# Trials of replacements in a minibinder against a carrier domain-containing protein

The target was a carrier domain-containing protein from Actinomycetes.

Target sequence, possibly a single domain: MTTATTRPDPDFEQLLVGVLPRLAGSAPLDPALDLKEAGLDSMATIELLVRLEDTYEVEFPEETLTAATFATPAALWSVLNAQRAANR

Starting minibinder sequence: SKEILEEDRKRIEEILEKAAKGEEPLTEEELEFLDNAAKKFPEDIDEIISVFILLMGSLKVHPERREKRAELIKEIVEELKEALDEFFKQ

All structures and binding effects described here are computed predictions, not experimental findings.

## Trial 1: D35N+R69Y

The binder replacements D35N+R69Y outperformed the starting sequence in silico and gave the first new working design. On binder helix 2, D35 had placed a negative charge beside target D41. Neutral N35 hydrogen-bonded to that residue while staying in touch with target S42 and M43, plausibly turning repulsion into attraction. On helix 4, Y69 rested against target E62, which R69 had only grazed. Either replacement could have supplied the gain.

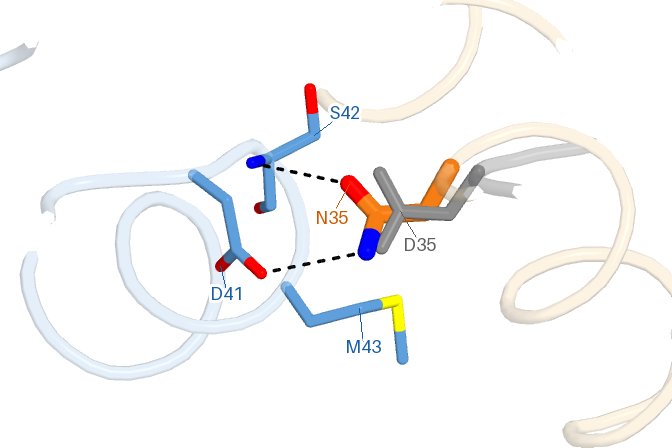
D35N beside target D41, S42 and M43, with the old side chain in gray, the new one in orange and target residues in blue. These views use one predicted model apiece and draw its polar contacts as dashes; the text counts only contacts that most of the models share.

## Trial 2: S50N+K68R

S50N+K68R was computed to be unfavorable relative to the working design and was dropped. N50, on binder helix 3, kept the serine's hydrogen bond to target S42. R68, on helix 4, preserved the salt bridge to target E59 and added one to E62. These contacts did not explain the setback.

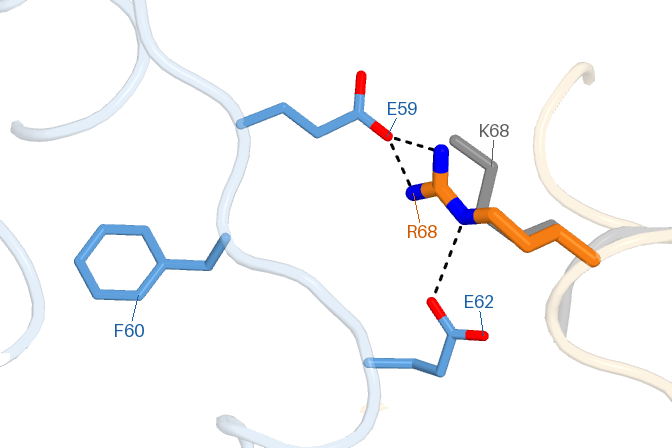
K68R with target E59, F60 and E62.

## Trial 3: L31Q+Y69S

With L31Q+Y69S, the binder underperformed by a wide margin in silico, and neither replacement was kept. On helix 2, L31 had lain against target M43, whereas polar Q31 only brushed target I46. S69 hydrogen-bonded to target E62 but lacked the tyrosine's broad ring, and binder L54 lost touch with target L49. The hydrogen bond was probably poor compensation for so much lost packing.

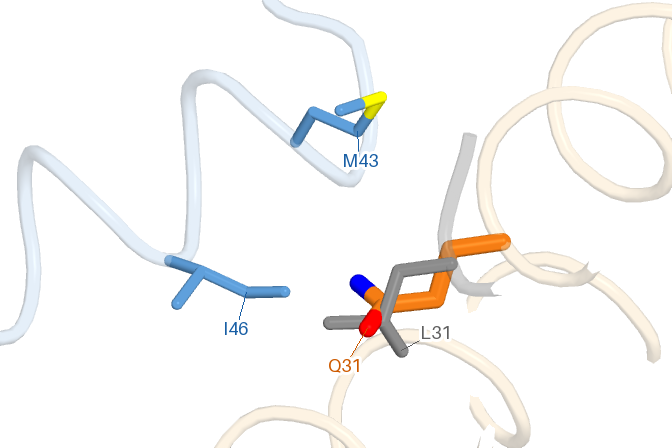
L31Q near target M43 and I46.

## Trial 4: K39T+R65D

K39T+R65D was computed to be strongly unfavorable and was discarded. K39, on binder helix 2, had scarcely reached target D41, but R65, on helix 4, had formed salt bridges with target E53 and E59. The variant could not be placed reliably on the target, so its contacts were unknown. An aspartate facing two glutamates would be expected to repel them.

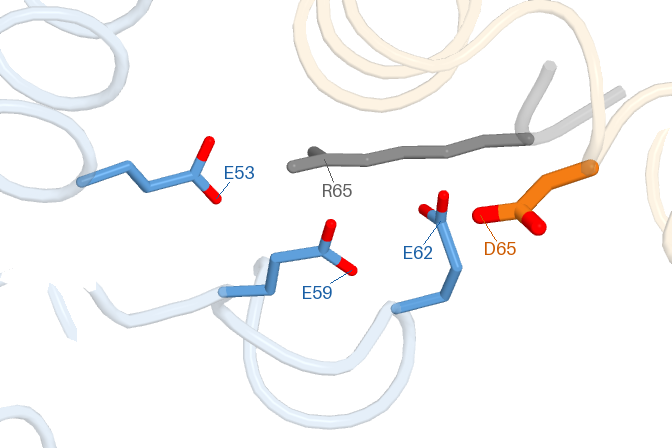
R65D with target E53, E59 and E62.

## Trial 5: K39R+R65N

The pair K39R+R65N greatly underperformed the working design in silico. Binder R39 stayed at the fringe of target D41, while N65 offered a hydrogen bond to target E59 in place of the arginine's salt bridges. Binder E64 came close to that same acid, and binder L54 and V61 lost hydrophobic contacts. This suggested that a neutral polar group could not stand in for the long, positive R65.

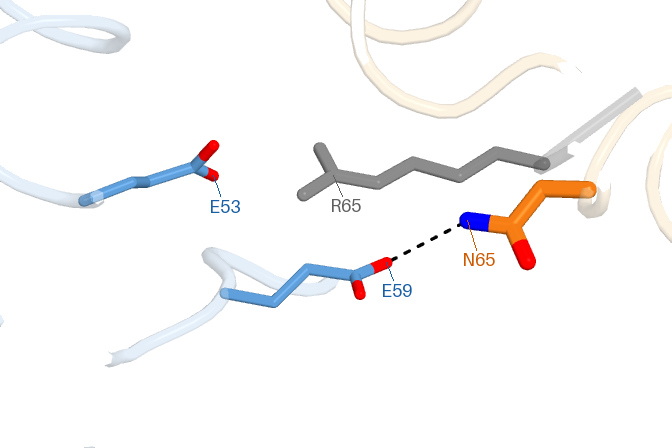
R65N beside target E53 and E59.

## Trial 6: I53R+L54E

I53R+L54E was computed to be highly unfavorable, leaving the working design unchanged. On binder helix 3, I53 had met target S42 and I46, and L54 had nestled among target T45, I46, L49, L65 and F70. The binder now sat differently, with R53 lacking a stable partner and E54 paired with target R51 near the like-charged E47. The largely nonpolar patch probably could not accommodate charged groups.

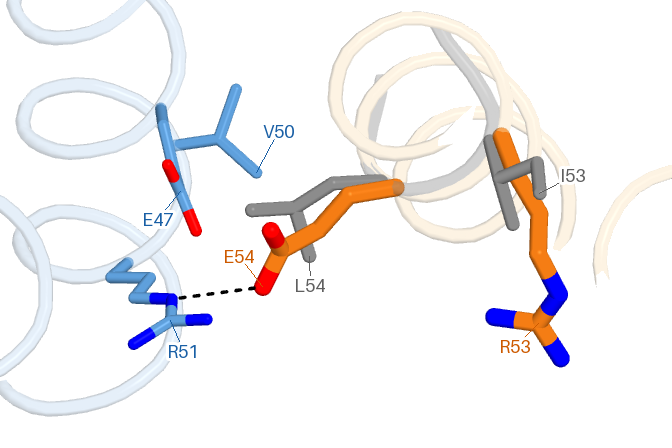
I53R+L54E with target E47, V50 and R51, the old binder overlaid on the new pose.

## Trial 7: R65E+K68M

In silico, R65E+K68M underperformed severely and was set aside. Binder E65 brought a like charge close to target E59, and M68 found no lasting contact, so both positions lost their salt bridges. Binder H62 gained a hydrogen bond to target E53, but binder I53 and L54 parted from target I46. The target's acidic patch again appeared to need positive partners.

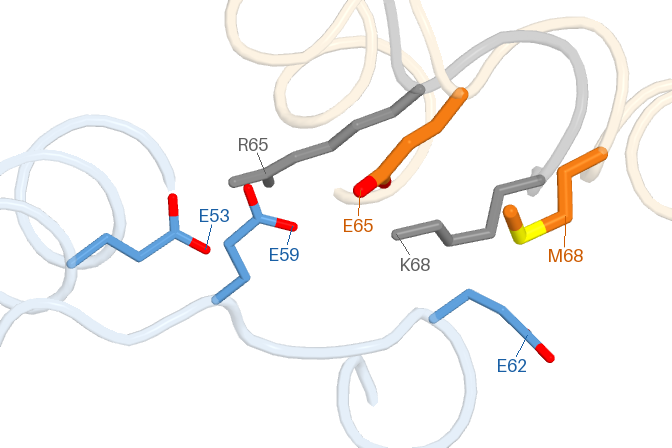
R65E+K68M with target E53, E59 and E62.

## Trial 8: L31I+N35K

L31I+N35K was computed to be unfavorable and was not retained. Binder L31 and N35 had both touched target M43, with N35 also hydrogen-bonding to target D41 and the S42 backbone. The binder shifted to another pose in which neither new residue held a contact. Lysine might have seemed a natural partner for D41, but the shorter amide's fit may have mattered more than charge.

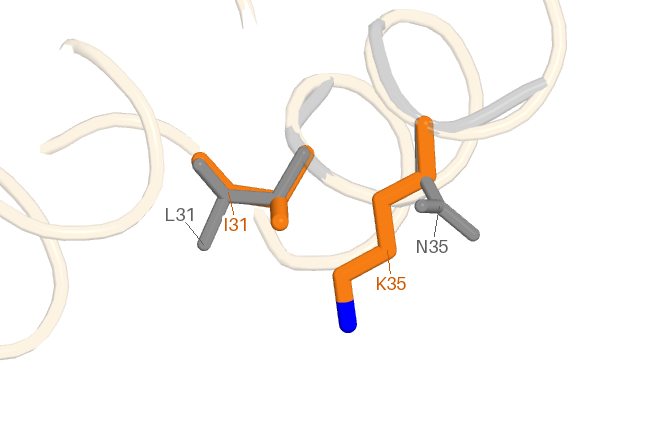
L31I+N35K with the old binder overlaid on the new pose and no target residue near enough to draw.

## Trial 9: I53A+S58D

The I53A+S58D variant underperformed markedly in silico, so the working design stood. In an altered pose, binder A53 retained none of the isoleucine's hold on target S42 and I46. Farther along helix 3, S58 had skimmed target L49, while D58 lay against target V50 and near the acidic D54. Lost hydrophobic surface and charge repulsion could both have contributed.

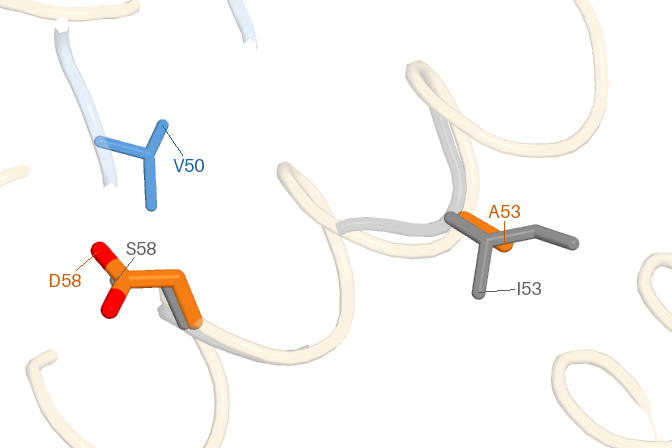
I53A+S58D with target V50, the old binder superimposed on the new pose.

## Trial 10: L54I+L72A

L54I+L72A was computed to be favorable, and both replacements entered the working design. Binder I54 stayed against target T45 and L65 but gave up I46, L49 and F70. On helix 4, A72 only just reached target E62, against which the leucine had rested. The shrinking contacts did not explain the gain, although position 54 kept its size and hydrophobic character.

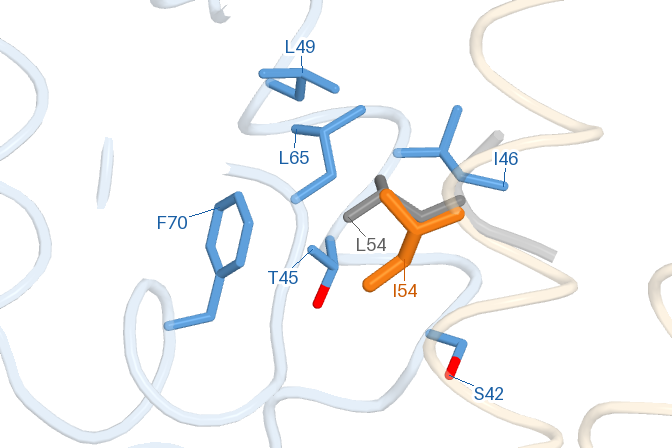
L54I among target S42, T45, I46, L49, L65 and F70.

## Trial 11: L31M+S50T

L31M+S50T underperformed the updated working design in silico and was dropped. Binder M31 still lay against target M43, though its neighbor E32 no longer did. T50 lost the serine's hydrogen bond to target S42. Threonine also carries a hydroxyl, but its extra methyl group may have hindered the necessary orientation.

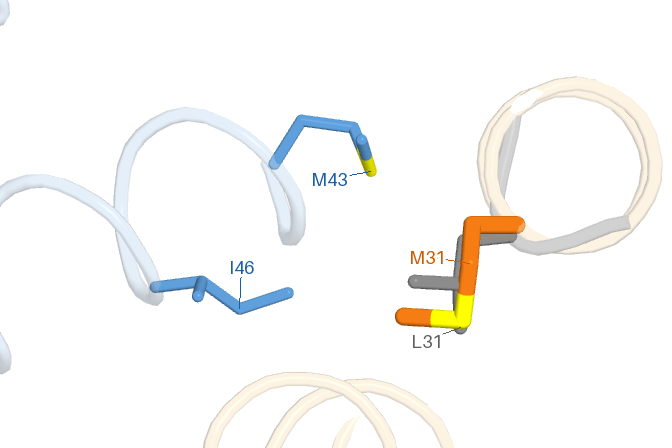
L31M near target M43 and I46.

## Trial 12: D46E+S58I

D46E+S58I was computed to be roughly neutral and was not carried forward. On binder helix 3, E46 preserved the aspartate's salt bridge to target K36. I58 settled against target I46 and L49, which the serine had only grazed. Both positions seemed tolerant of these replacements, but the added packing brought no net benefit.

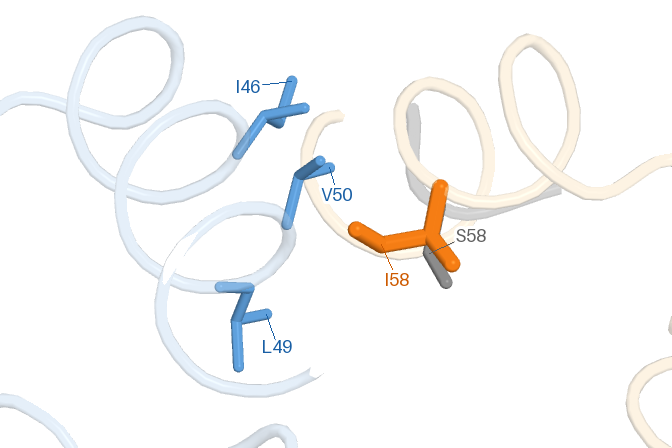
S58I beside target I46, L49 and V50.

## Trial 13: N35F+I54W

The aromatic pair N35F+I54W underperformed heavily in silico and was discarded. Binder F35 covered target D41 and M43 without the asparagine's hydrogen bonds. W54 spread beyond target T45 and L65 to S42, T66, A67 and F70, while binder D46 lost its salt bridge to target K36 and binder V51 left target T66. The bulky ring may have gained its contacts by displacing its neighbors.

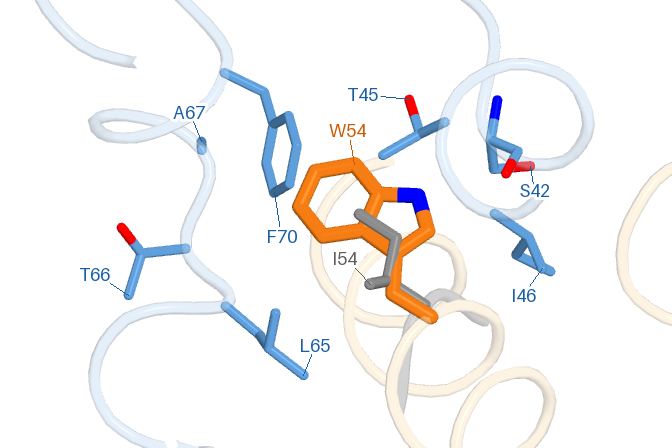
I54W among target S42, T45, I46, L65, T66, A67 and F70.

## Trial 14: I54N+K68R

I54N+K68R was computed to be very unfavorable and went no further. The binder changed pose, and N54 abandoned target T45 and L65 for glancing contact with E47, V50 and R51. Binder R68 formed a salt bridge with target E53, where the lysine had paired with E59. As in trial 6, a polar residue at position 54 accompanied a shift, suggesting that a hydrophobic one anchored the binder.

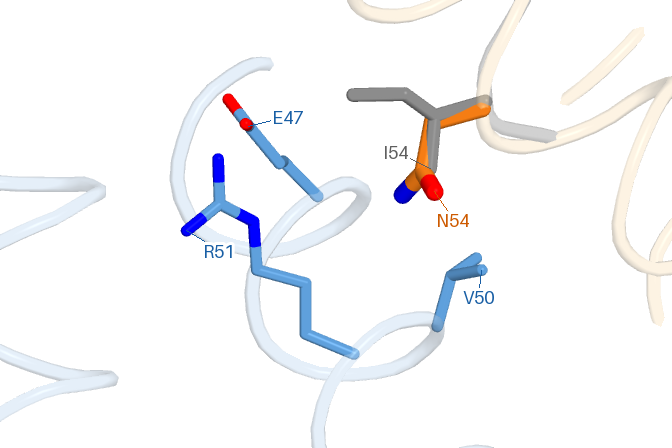
I54N with target E47, V50 and R51, the old binder overlaid on the new pose.

## Trial 15: E28L+N35D

With E28L+N35D, the binder underperformed in silico, and the working design was retained. Position 28, on helix 2, was marginal to target M43 with either side chain. Restoring D35 removed the hydrogen bonds to target D41 and S42 and put like charges together again. This supported a role for N35 in the gain of trial 1, without isolating it.

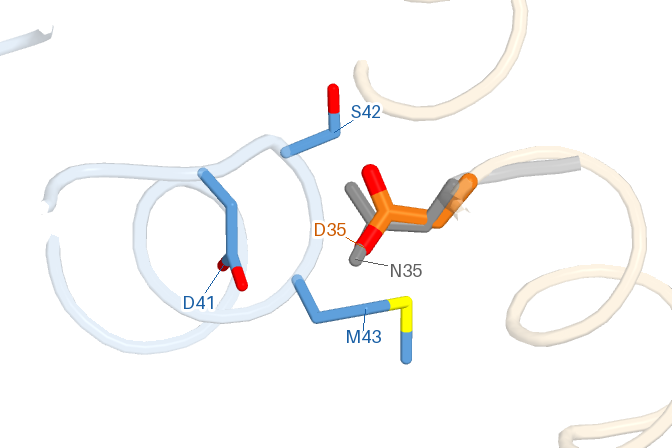
N35D beside target D41, S42 and M43.

## Trial 16: L55K

The single replacement L55K outperformed the working design in silico and was adopted. On binder helix 3, K55 kept the leucine's contact with target L65 and added both a salt bridge to target E62 and a hydrogen bond to its backbone. Binder Y69 also reached target L65, and binder A72 closed in on E62. Lysine probably suited this boundary because its hydrocarbon stem could cover a nonpolar residue while its charged tip met an acid.

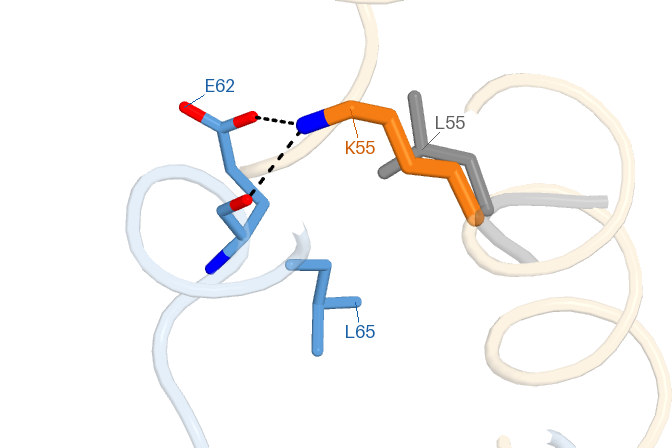
L55K with target E62 and L65.

## Trial 17: N35Y+V51D

N35Y+V51D was computed to be unfavorable and was left behind. Binder Y35 still hydrogen-bonded to target D41, but not to the S42 backbone. On helix 3, D51 traded the valine's packing against target T66 and A67 for a hydrogen bond to the A67 backbone. Binder D46, S50 and I54 lost their respective links to target K36, S42 and L65, which likely outweighed the new contacts.

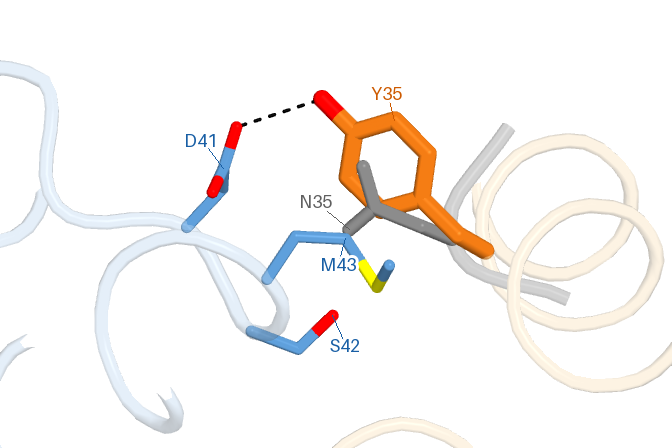
N35Y near target D41, S42 and M43.

## Trial 18: I53F+Y69H

I53F+Y69H underperformed substantially in silico and was not kept. Binder F53 extended from target S42 onto M43 and I46, while H69 held target E62 but released L65. Despite some new contacts elsewhere, binder L31 left target M43 and binder R65 lost its salt bridge to target E53. Crowding by the phenylalanine or reduced coverage by the histidine could have been responsible.

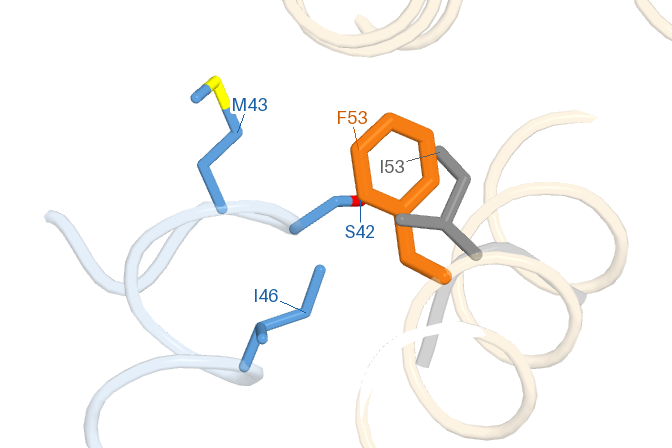
I53F beside target S42, M43 and I46.

## The design with D35N+L54I+L55K+R69Y+L72A

The best design combined the replacements from trials 1, 10 and 16. It far outperformed the starting sequence in silico, and its interface was predicted with confidence.

Final sequence: SKEILEEDRKRIEEILEKAAKGEEPLTEEELEFLNNAAKKFPEDIDEIISVFIIKMGSLKVHPERREKYAEAIKEIVEELKEALDEFFKQ

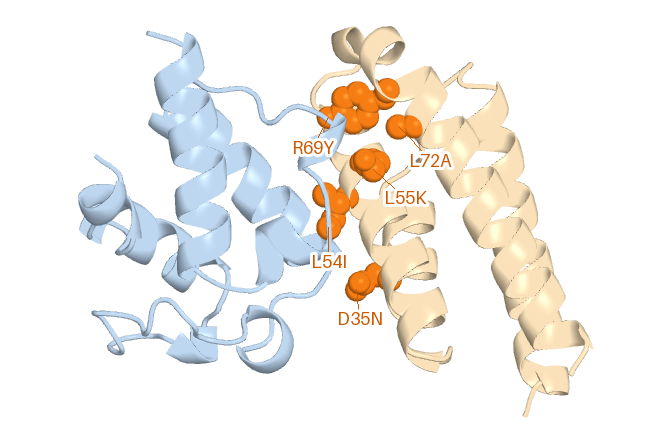
The final complex, with the target in pale blue, the binder in pale orange and side chains that differ from the start as orange spheres.

## What the predictions favored against this target

At the center, the predictions favored medium-sized aliphatic side chains: binder V51 against target T66 and A67, I53 against target S42, and I54 against target T45 and L65. Binder L31 and V61 extended this surface to target M43 and V50. Near target D41 and S42, small neutral hydrogen-bonding residues were preferred, namely binder N35 and S50.

The target's acidic E53, E59 and E62 were best matched by positive binder residues, K55, R65 and K68, with Y69 packed alongside. Only L55K was shown to help on its own. Binder position 46 paired with target K36 as either aspartate or glutamate.

The features to avoid were inferred from paired replacements: loss of positive charge at binder position 65, polar or very bulky residues at 54, departures from isoleucine at 53, and charged or aromatic residues at 35. Extra contacts alone did not ensure better predicted binding, especially when established ones were lost in exchange.